Mutating a nanobody against a Tenacibaculum sorting domain

How does a small antibody domain grip a site built largely from β-strands, where oily side chains lie among polar and charged ones? Burying the first kind is favorable, while burying the second is costly unless they find partners. The target here is a secretion system C-terminal sorting domain-containing protein from Tenacibaculum. Every structure and outcome below is computed, and none has experimental confirmation.

Target: MVLSAFGVVIIENCACDATLSVGGGVLTKQKSPKLYQNIPNPFSSTSTIKYFLPHDINSAYMIFTNTVGKIISKINLEDRGEVELNINSDKLPVGVYHNTLIINNKKVDSKRMIIK

Starting nanobody: EVQLQASGGGLVQAGGSLRLSCAASRSLSDDATMGWYRQAPGKQRELVASIIGIGFTRYPDSVKGRFAISRDNAENTVYLQMNSLKPEDTAVYYCNTRYNRYEQFWGQGTQVTVSS

Predicted starting complex, target first:
């Protein structure tokens, strides 16, 4: 990021936020993928998992594993931007789980999910 | 191959409710994503609700809190409960099952018309 006294920055083709100073163009940053902690956590009936996916990725999915690493669910993530996923614990035993975000076949982040 | 039969559409006044049903021709896999999509004239088809695996659900902001997707594996049926309907919910509603990004099946549409 380069700032000058006149604040002029040439706008590049960007699908993200346009920001910065008077008289200048836009310094743009492509937001990184994010996986947020599910809320509530722990939970007993429902919880919400939020995540962000930039538009320039080829594939994304989320896997849910138990404590021994068994995959109990795999979800392909087709939407981009800020997304919410709701989970109901009706068919899951109480315990500790992990939800892992995979983008372009690489693990990006994982969060511990606790069903009480 | 799965054949999907959607039903339950109709004309309803704003503020009213409808329940859509989507019957599948064979057992629904726990790994399949079931979804409802809608398409208004001149618009692209958009996701309205999805349910995957053990009860993970997803809704766009436009219907969150008003629509609820559920699934009855014993009846091979997916439901969409639509409450607090608005004229902008007017569209043809389609159900869908997706096993992966390359294997999916669509039902016939059912018309939902919300009058003011």
């Amino acid at each position: 990021m380069v700032l000058s006294a006149f604040g002029v920055v040439i706008i590049e083709n960007c699908a993200c936020d346009a920001t910065l100073s008077v008289g200048g163009g836009v310094l743009t940053k492509q937001k990184s993928p994010k996986l947020y902690q599910n809320i509530p956590n722990p939970f007993s009936s429902t919880s919400t998992i939020k995540y962000f996916l930039p538009h320039d990725i080829n594939s994304a999915y989320m896997i849910f594993t138990n404590t021994v690493g068994k995959i109990i669910s795999k979800i392909n993530l087709e939407d981009r931007g800020e997304v919410e996923l709701n989970i109901n614990s009706d068919k899951l035993p109480v315990g500790v789980y992990h939800n892992t975000l995979i983008i372009n076949n690489k693990k990006v982040d994982s969060k511990r999910m606790i069903i009480k | 191959e799965v054949q999907l039969q959607a039903s339950g559409g109709g004309l309803v006044q704003a503020g009213g409710s409808l329940r859509l049903s989507c019957a599948a021709s064979r057992s629904l896999s726990d790994d399949a994503t079931m979804g409802w999509y809608r398409q208004a004239p001149g618009k692209q088809r958009e996701l309205v609700a999805s349910i995957i695996g053990i009860g993970f659900t997803r809704y766009p902001d436009s219907v969150k809190g008003r629509f609820a997707i559920s699934r009855d594996n014993a009846e091979n049926t997916v439901y969409l409960q639509m409450n607090s309907l608005k004229p902008e919910d007017t569209a043809v509603y389609y159900c869908n099952t997706r096993y992966n990004r390359y294997e999916q099946f669509w039902g016939q549409g059912t018309q939902v018309t919300v009058s003011s």

Numbering runs sequentially along each chain, following no antibody scheme. Each step mutates the incumbent, the best binder so far. The starting design has no reliably modelled position on the target, so its contacts are unknown.

What would you expect from mutating arginine 58 to serine, in the binder's CDR2 loop?

Prediction: Expect weaker binding. A long, positive side chain becomes small and neutral, but neither version docks convincingly, so no contact explains the loss.

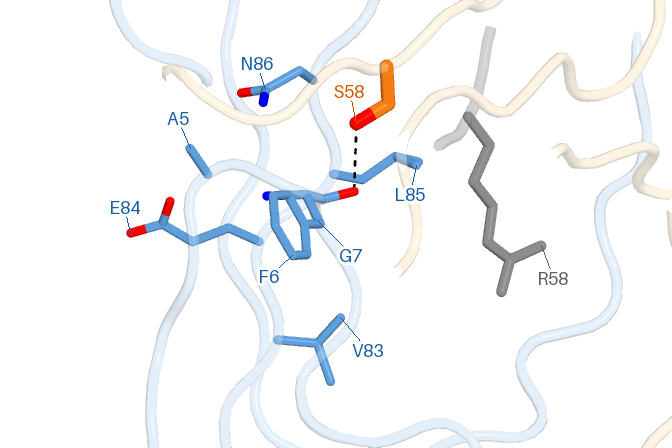
Arginine 58 to serine near target Glu84, Leu85 and Asn86, with the old side chain gray, the new one orange and target residues blue. Dashes in these pictures mark polar contacts in a single prediction; only those that persist from model to model count as bonds in the text.

Could threonine 57 to isoleucine in CDR2, together with arginine 98 to tyrosine in CDR3, weaken the interaction?

Prediction: Yes, it likely does. Both mutations add hydrophobic character, yet the placement stays uncertain, and neither can be blamed alone.

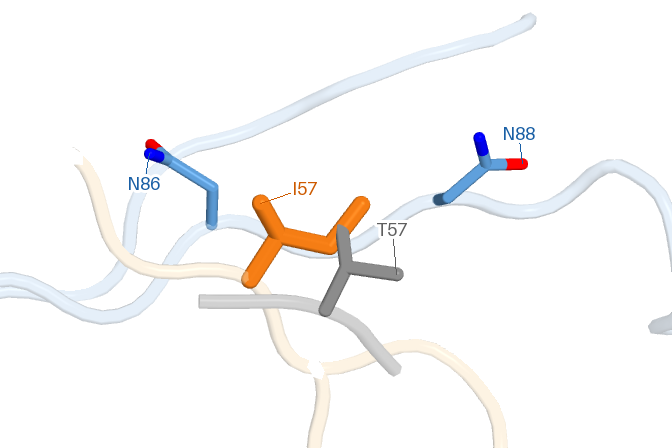
Threonine 57 to isoleucine near target Asn86 and Asn88.

Does isoleucine 54 to proline, in CDR2, make this a weaker binder?

Prediction: Yes, a weaker one. Proline restricts the backbone, but without a trustworthy complex the cause remains open.

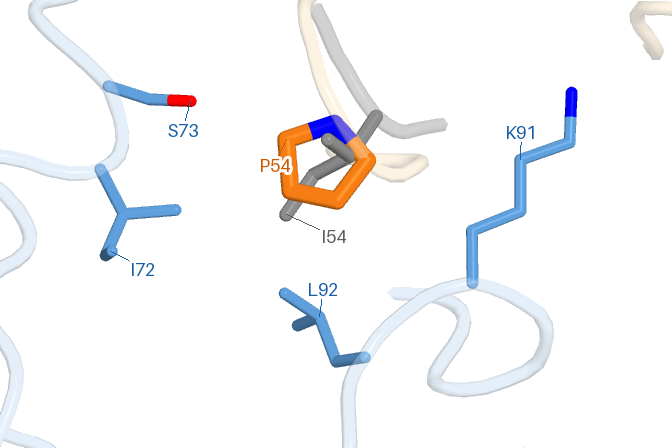
Isoleucine 54 to proline near target Ile72, Ser73, Lys91 and Leu92.

Does phenylalanine 56 to glutamate in CDR2, paired with arginine 98 to tyrosine, improve affinity?

Prediction: No, expected affinity drops. The pair makes the binder more negative, though the still unsettled model cannot show whether that matters.

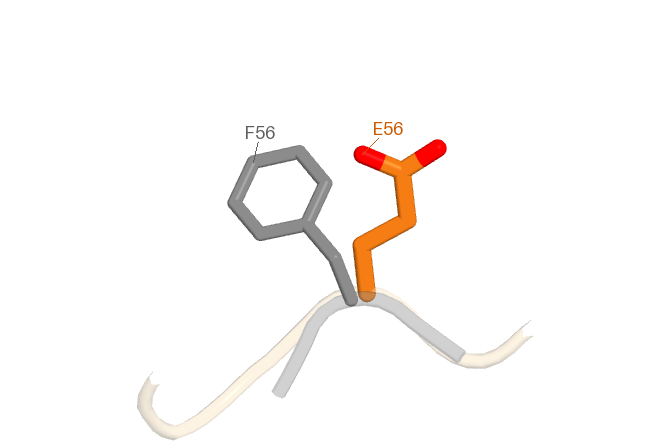
Phenylalanine 56 to glutamate, superimposed, with no target residue near enough to draw.

Do isoleucine 52 to proline and isoleucine 54 to threonine compromise binding relative to the incumbent?

Prediction: Yes, they compromise it. CDR2 gives up two large oily side chains, and again no dependable binding mode emerges.

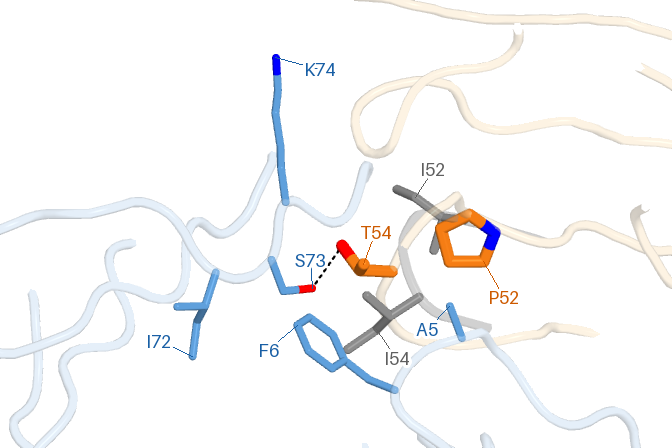
Isoleucine 52 to proline and isoleucine 54 to threonine, superimposed near target Ile72, Ser73 and Lys74.

What would you expect from isoleucine 52 to aspartate with phenylalanine 56 to isoleucine?

Prediction: Probably weaker binding. A charge enters CDR2 and an aromatic ring leaves, but the docking is too doubtful to interpret. The starting design remains the incumbent.

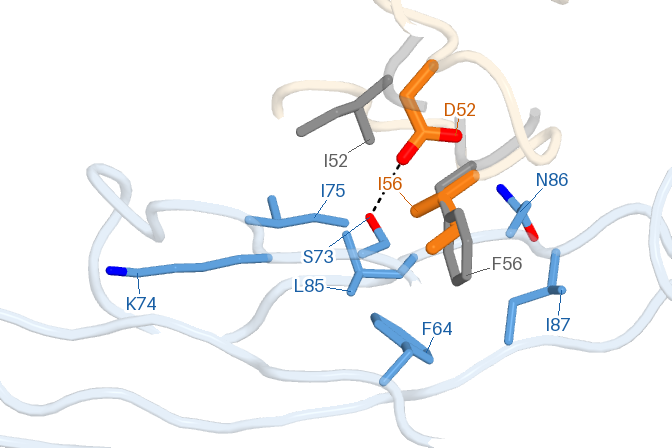
Isoleucine 52 to aspartate and phenylalanine 56 to isoleucine near target Phe64, Ile75 and Leu85.

Could isoleucine 52 to leucine with glycine 55 to valine, both in CDR2, weaken the interaction?

Prediction: Unlikely; they should strengthen it greatly, and this design becomes the incumbent. The complex is now well defined. Leu52 rests against target Ile75 and Leu85, while Val55 contacts target Leu92 and forms a backbone-to-backbone hydrogen bond with target Asn88. The loop plausibly now fits a hydrophobic patch, although the credit cannot be divided between the mutations.

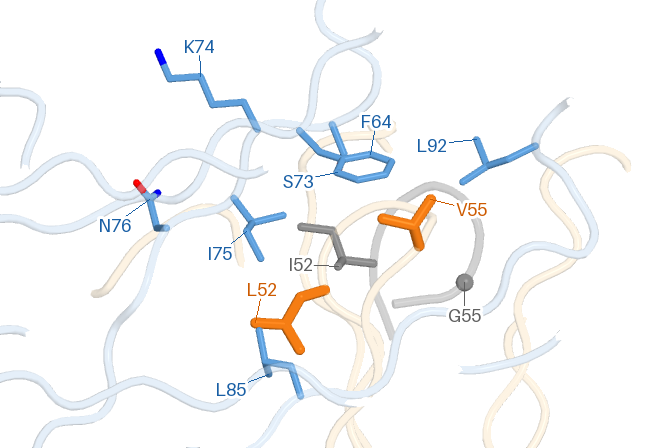
Isoleucine 52 to leucine and glycine 55 to valine near target Ile75, Leu85 and Leu92.

Asn100, in the binder's CDR3, only grazes target Asn76 and Glu78. Does asparagine 100 to glycine make a weaker binder?

Prediction: Not weaker, just about equivalent, so the incumbent stays. Glycine brushes the same residues, suggesting that the amide contributes little.

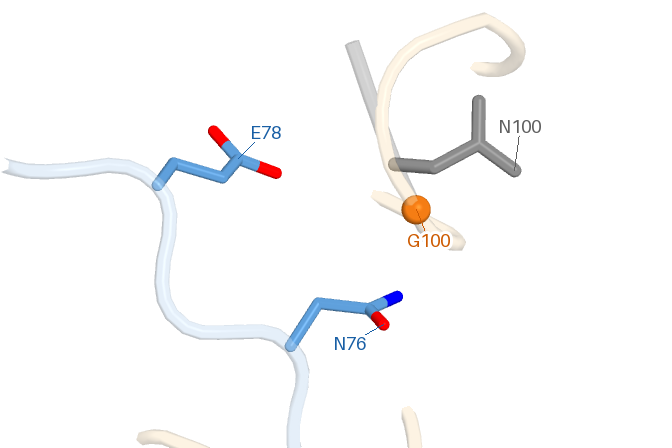
Asparagine 100 to glycine beside target Asn76 and Glu78.

The binder's Phe56 nestles among target Ile49, Met62, Phe64, Ile75, Leu85 and Ile87. Does phenylalanine 56 to histidine improve affinity?

Prediction: No, expected affinity drops sharply, and the binder can no longer be placed with confidence. Histidine is also a flat ring, but it is smaller and polar, and its nitrogens probably lack partners in this oily cluster.

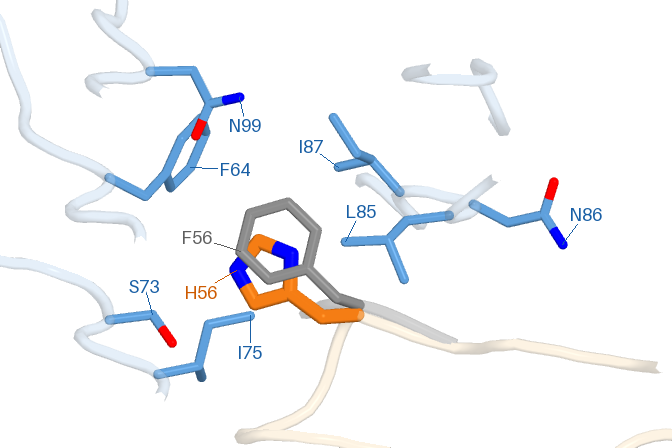
Phenylalanine 56 to histidine, superimposed near target Phe64, Ile75, Leu85 and Ile87.

The binder's Leu52 lies against target Ile75 and Leu85. Does leucine 52 to proline compromise binding?

Prediction: Yes, it compromises it, and the leucine stays. Proline keeps Ile75 but misses Leu85. Its compact ring probably covers the patch less well and may strain the loop.

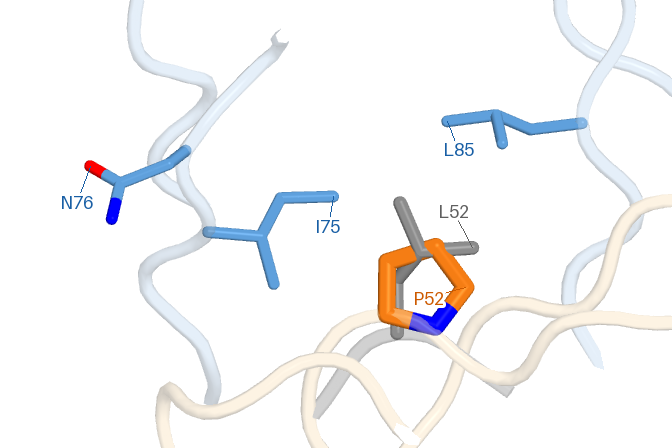
Leucine 52 to proline beside target Ile75, Asn76 and Leu85.

The binder's Val55 touches target Leu92 and pairs its backbone with that of target Asn88. What would you expect from valine 55 to asparagine?

Prediction: Expect roughly unchanged binding, with valine retained. Asparagine preserves both contacts and adds a side-chain hydrogen bond to the Asn88 backbone. However, binder Phe56 loses target Met62 and Leu85, and the backbone of binder Arg101 loses its bond to target Glu78. Gains and losses may cancel.

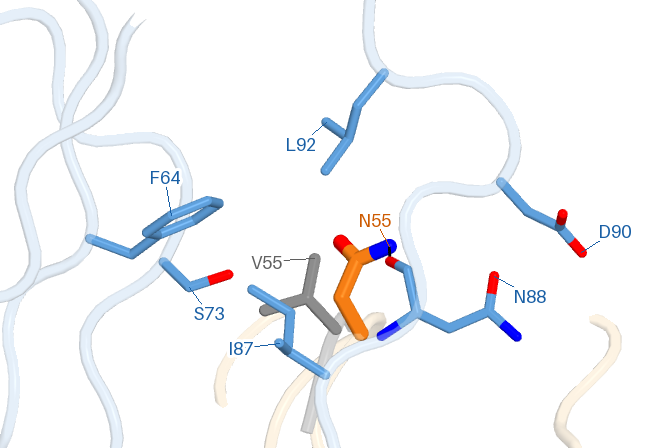
Valine 55 to asparagine near target Asn88, Asp90 and Leu92.

Starting from those same valine contacts, could valine 55 to isoleucine weaken the interaction?

Prediction: Unlikely; it should strengthen it, giving a new incumbent. Ile55 keeps both contacts and also reaches target Phe64, which binder Phe56 relinquishes. Binder Asp31, in CDR1, gains a hydrogen bond to the backbone of target Lys74. The extra carbon probably fills the hydrophobic space more completely.

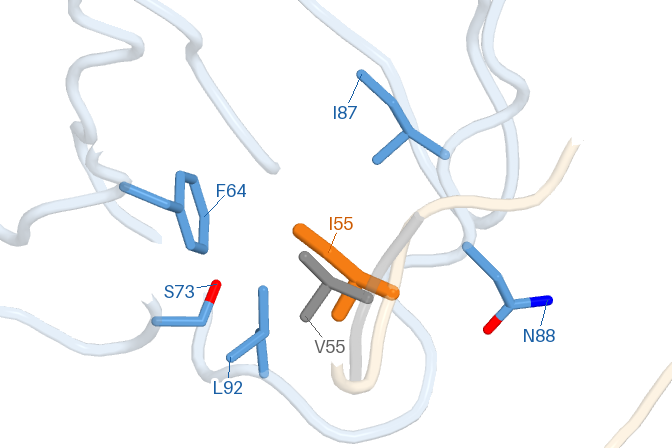
Valine 55 to isoleucine near target Phe64, Ile87, Asn88 and Leu92.

The binder's Arg58 lies along target Asp79, Val83 and Leu85, forming a salt bridge with Asp79. Does arginine 58 to tyrosine make a weaker binder?

Prediction: Yes, a weaker one, so it is dropped. Tyrosine merely skims target Glu84 and Leu85. The binder shifts, breaking Asp31's bond to target Lys74 and Phe56's contact with target Ile49. Losing the charge pair is a likely cause, consistent with the earlier serine result.

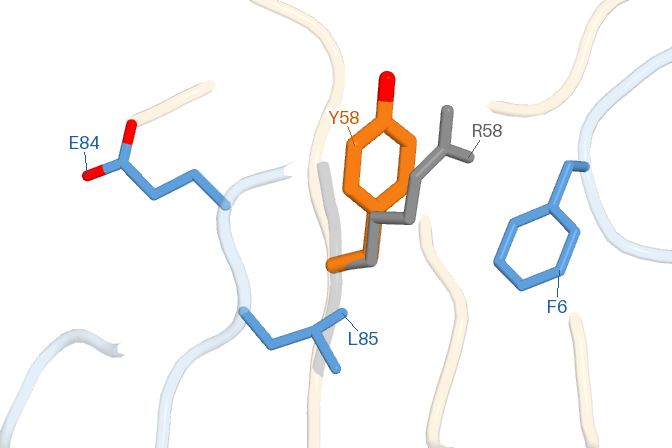
Arginine 58 to tyrosine, superimposed near target Phe6, Glu84 and Leu85.

Gly53, in the binder's CDR2, makes only faint contact with target Ile75. Does glycine 53 to glutamine improve affinity?

Prediction: No, expected affinity falls steeply, and glycine stays. Glutamine hydrogen-bonds to target Ser73 and the Lys74 backbone, but the binder moves. Although its Phe56 regains target Phe64, its Leu52 loses both hydrophobic partners and its Asp31 loses the bond to Lys74. There may be too little room for this side chain, or the loop may need glycine's flexibility.

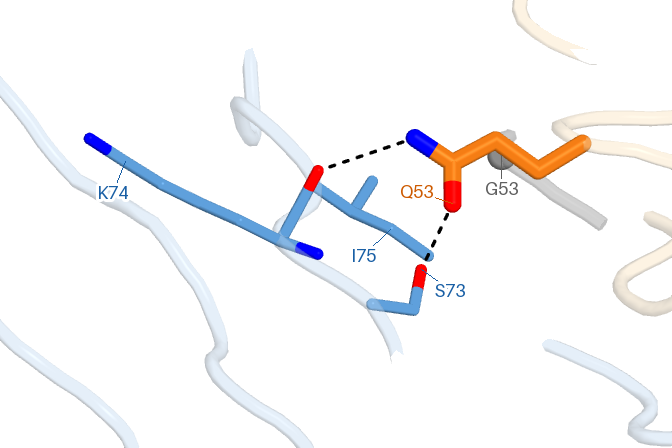
Glycine 53 to glutamine beside target Ser73, Lys74 and Ile75.

The binder's Asn100 still sits at the fringe of target Asn76 and Glu78. Does asparagine 100 to serine compromise binding?

Prediction: No, it roughly matches the incumbent, which stays. Serine touches the same residues just as lightly. Binder Arg101 gains a hydrogen bond to the backbone of target Asn58, while the backbone of binder Tyr99 loses one to target Asn76. As with glycine, the side chain here seems to matter little.

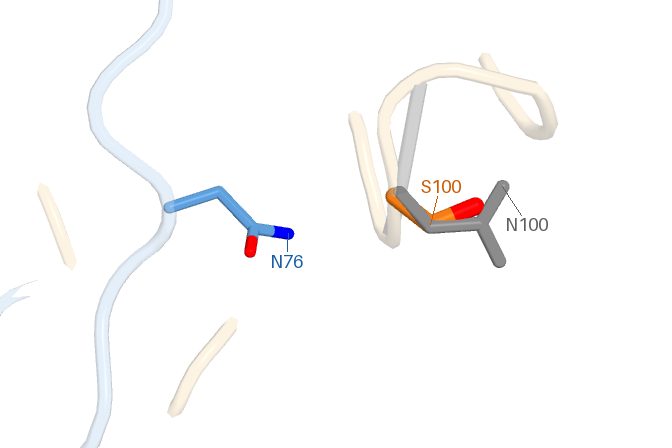
Asparagine 100 to serine beside target Asn76.

The binder's Arg58 still pairs with target Asp79 and touches target Val83 and Leu85. What would you expect from arginine 58 to lysine?

Prediction: Probably stronger binding, and the mutation is kept. Lysine retains the salt bridge and the Leu85 contact. Binder Ile55 gains target Ile87, and the backbone of framework Arg71 bonds to target Lys91, though binder Leu52 lets go of Leu85. The slimmer side chain may let the loop settle better while preserving the charge that serine and tyrosine lack.

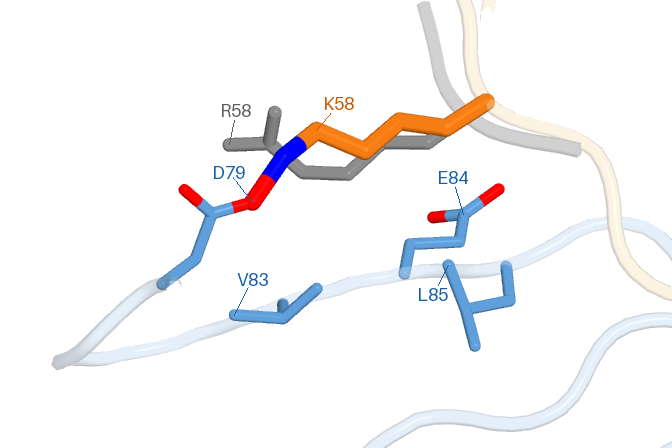
Arginine 58 to lysine beside target Asp79, Val83, Glu84 and Leu85.

This design is the best overall, with a confidently modelled interface and far better predicted binding than the start. It carries isoleucine 52 to leucine, glycine 55 to isoleucine (by way of valine) and arginine 58 to lysine.

Final nanobody: EVQLQASGGGLVQAGGSLRLSCAASRSLSDDATMGWYRQAPGKQRELVASILGIIFTKYPDSVKGRFAISRDNAENTVYLQMNSLKPEDTAVYYCNTRYNRYEQFWGQGTQVTVSS

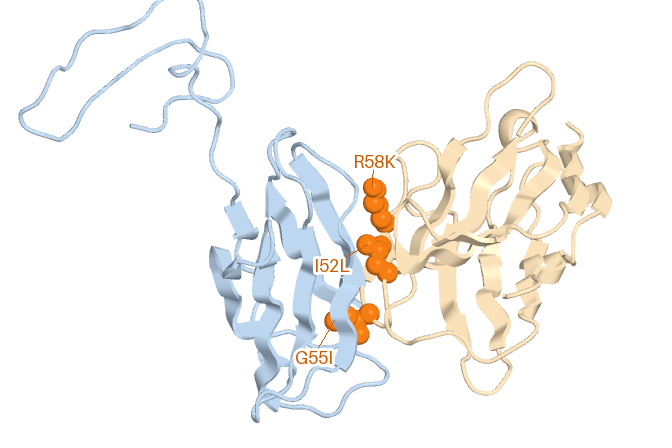
The final complex, with the target pale blue, the binder pale orange and side chains that differ from the start as orange spheres.

What, then, does this target want? The predictions favor a hydrophobic CDR2 laid against its strands. Binder Phe56 supplies a nonpolar ring for target Ile49, Met62, Ile75, Leu85 and Ile87. Around it, branched aliphatic side chains fit well: Leu52 on target Ile75, Ile54 on target Ile72, and Ile55 on target Phe64, Ile87 and Leu92. The backbones of binder Ile55 and Thr57 pair with target Asn88 and Asn86.

At the rim, the models favor a positive charge at binder position 58 for target Asp79, with lysine ahead of arginine. Binder Arg98 forms another salt bridge with target Glu78, although it is never mutated alone, and position 100 tolerates small replacements. The predictions argue against a polar ring at 56, proline at 52 or 54, a neutral residue at 58 and a long side chain in place of Gly53. Extra hydrogen bonds bring no predicted gain in these steps when hydrophobic packing is lost along the way.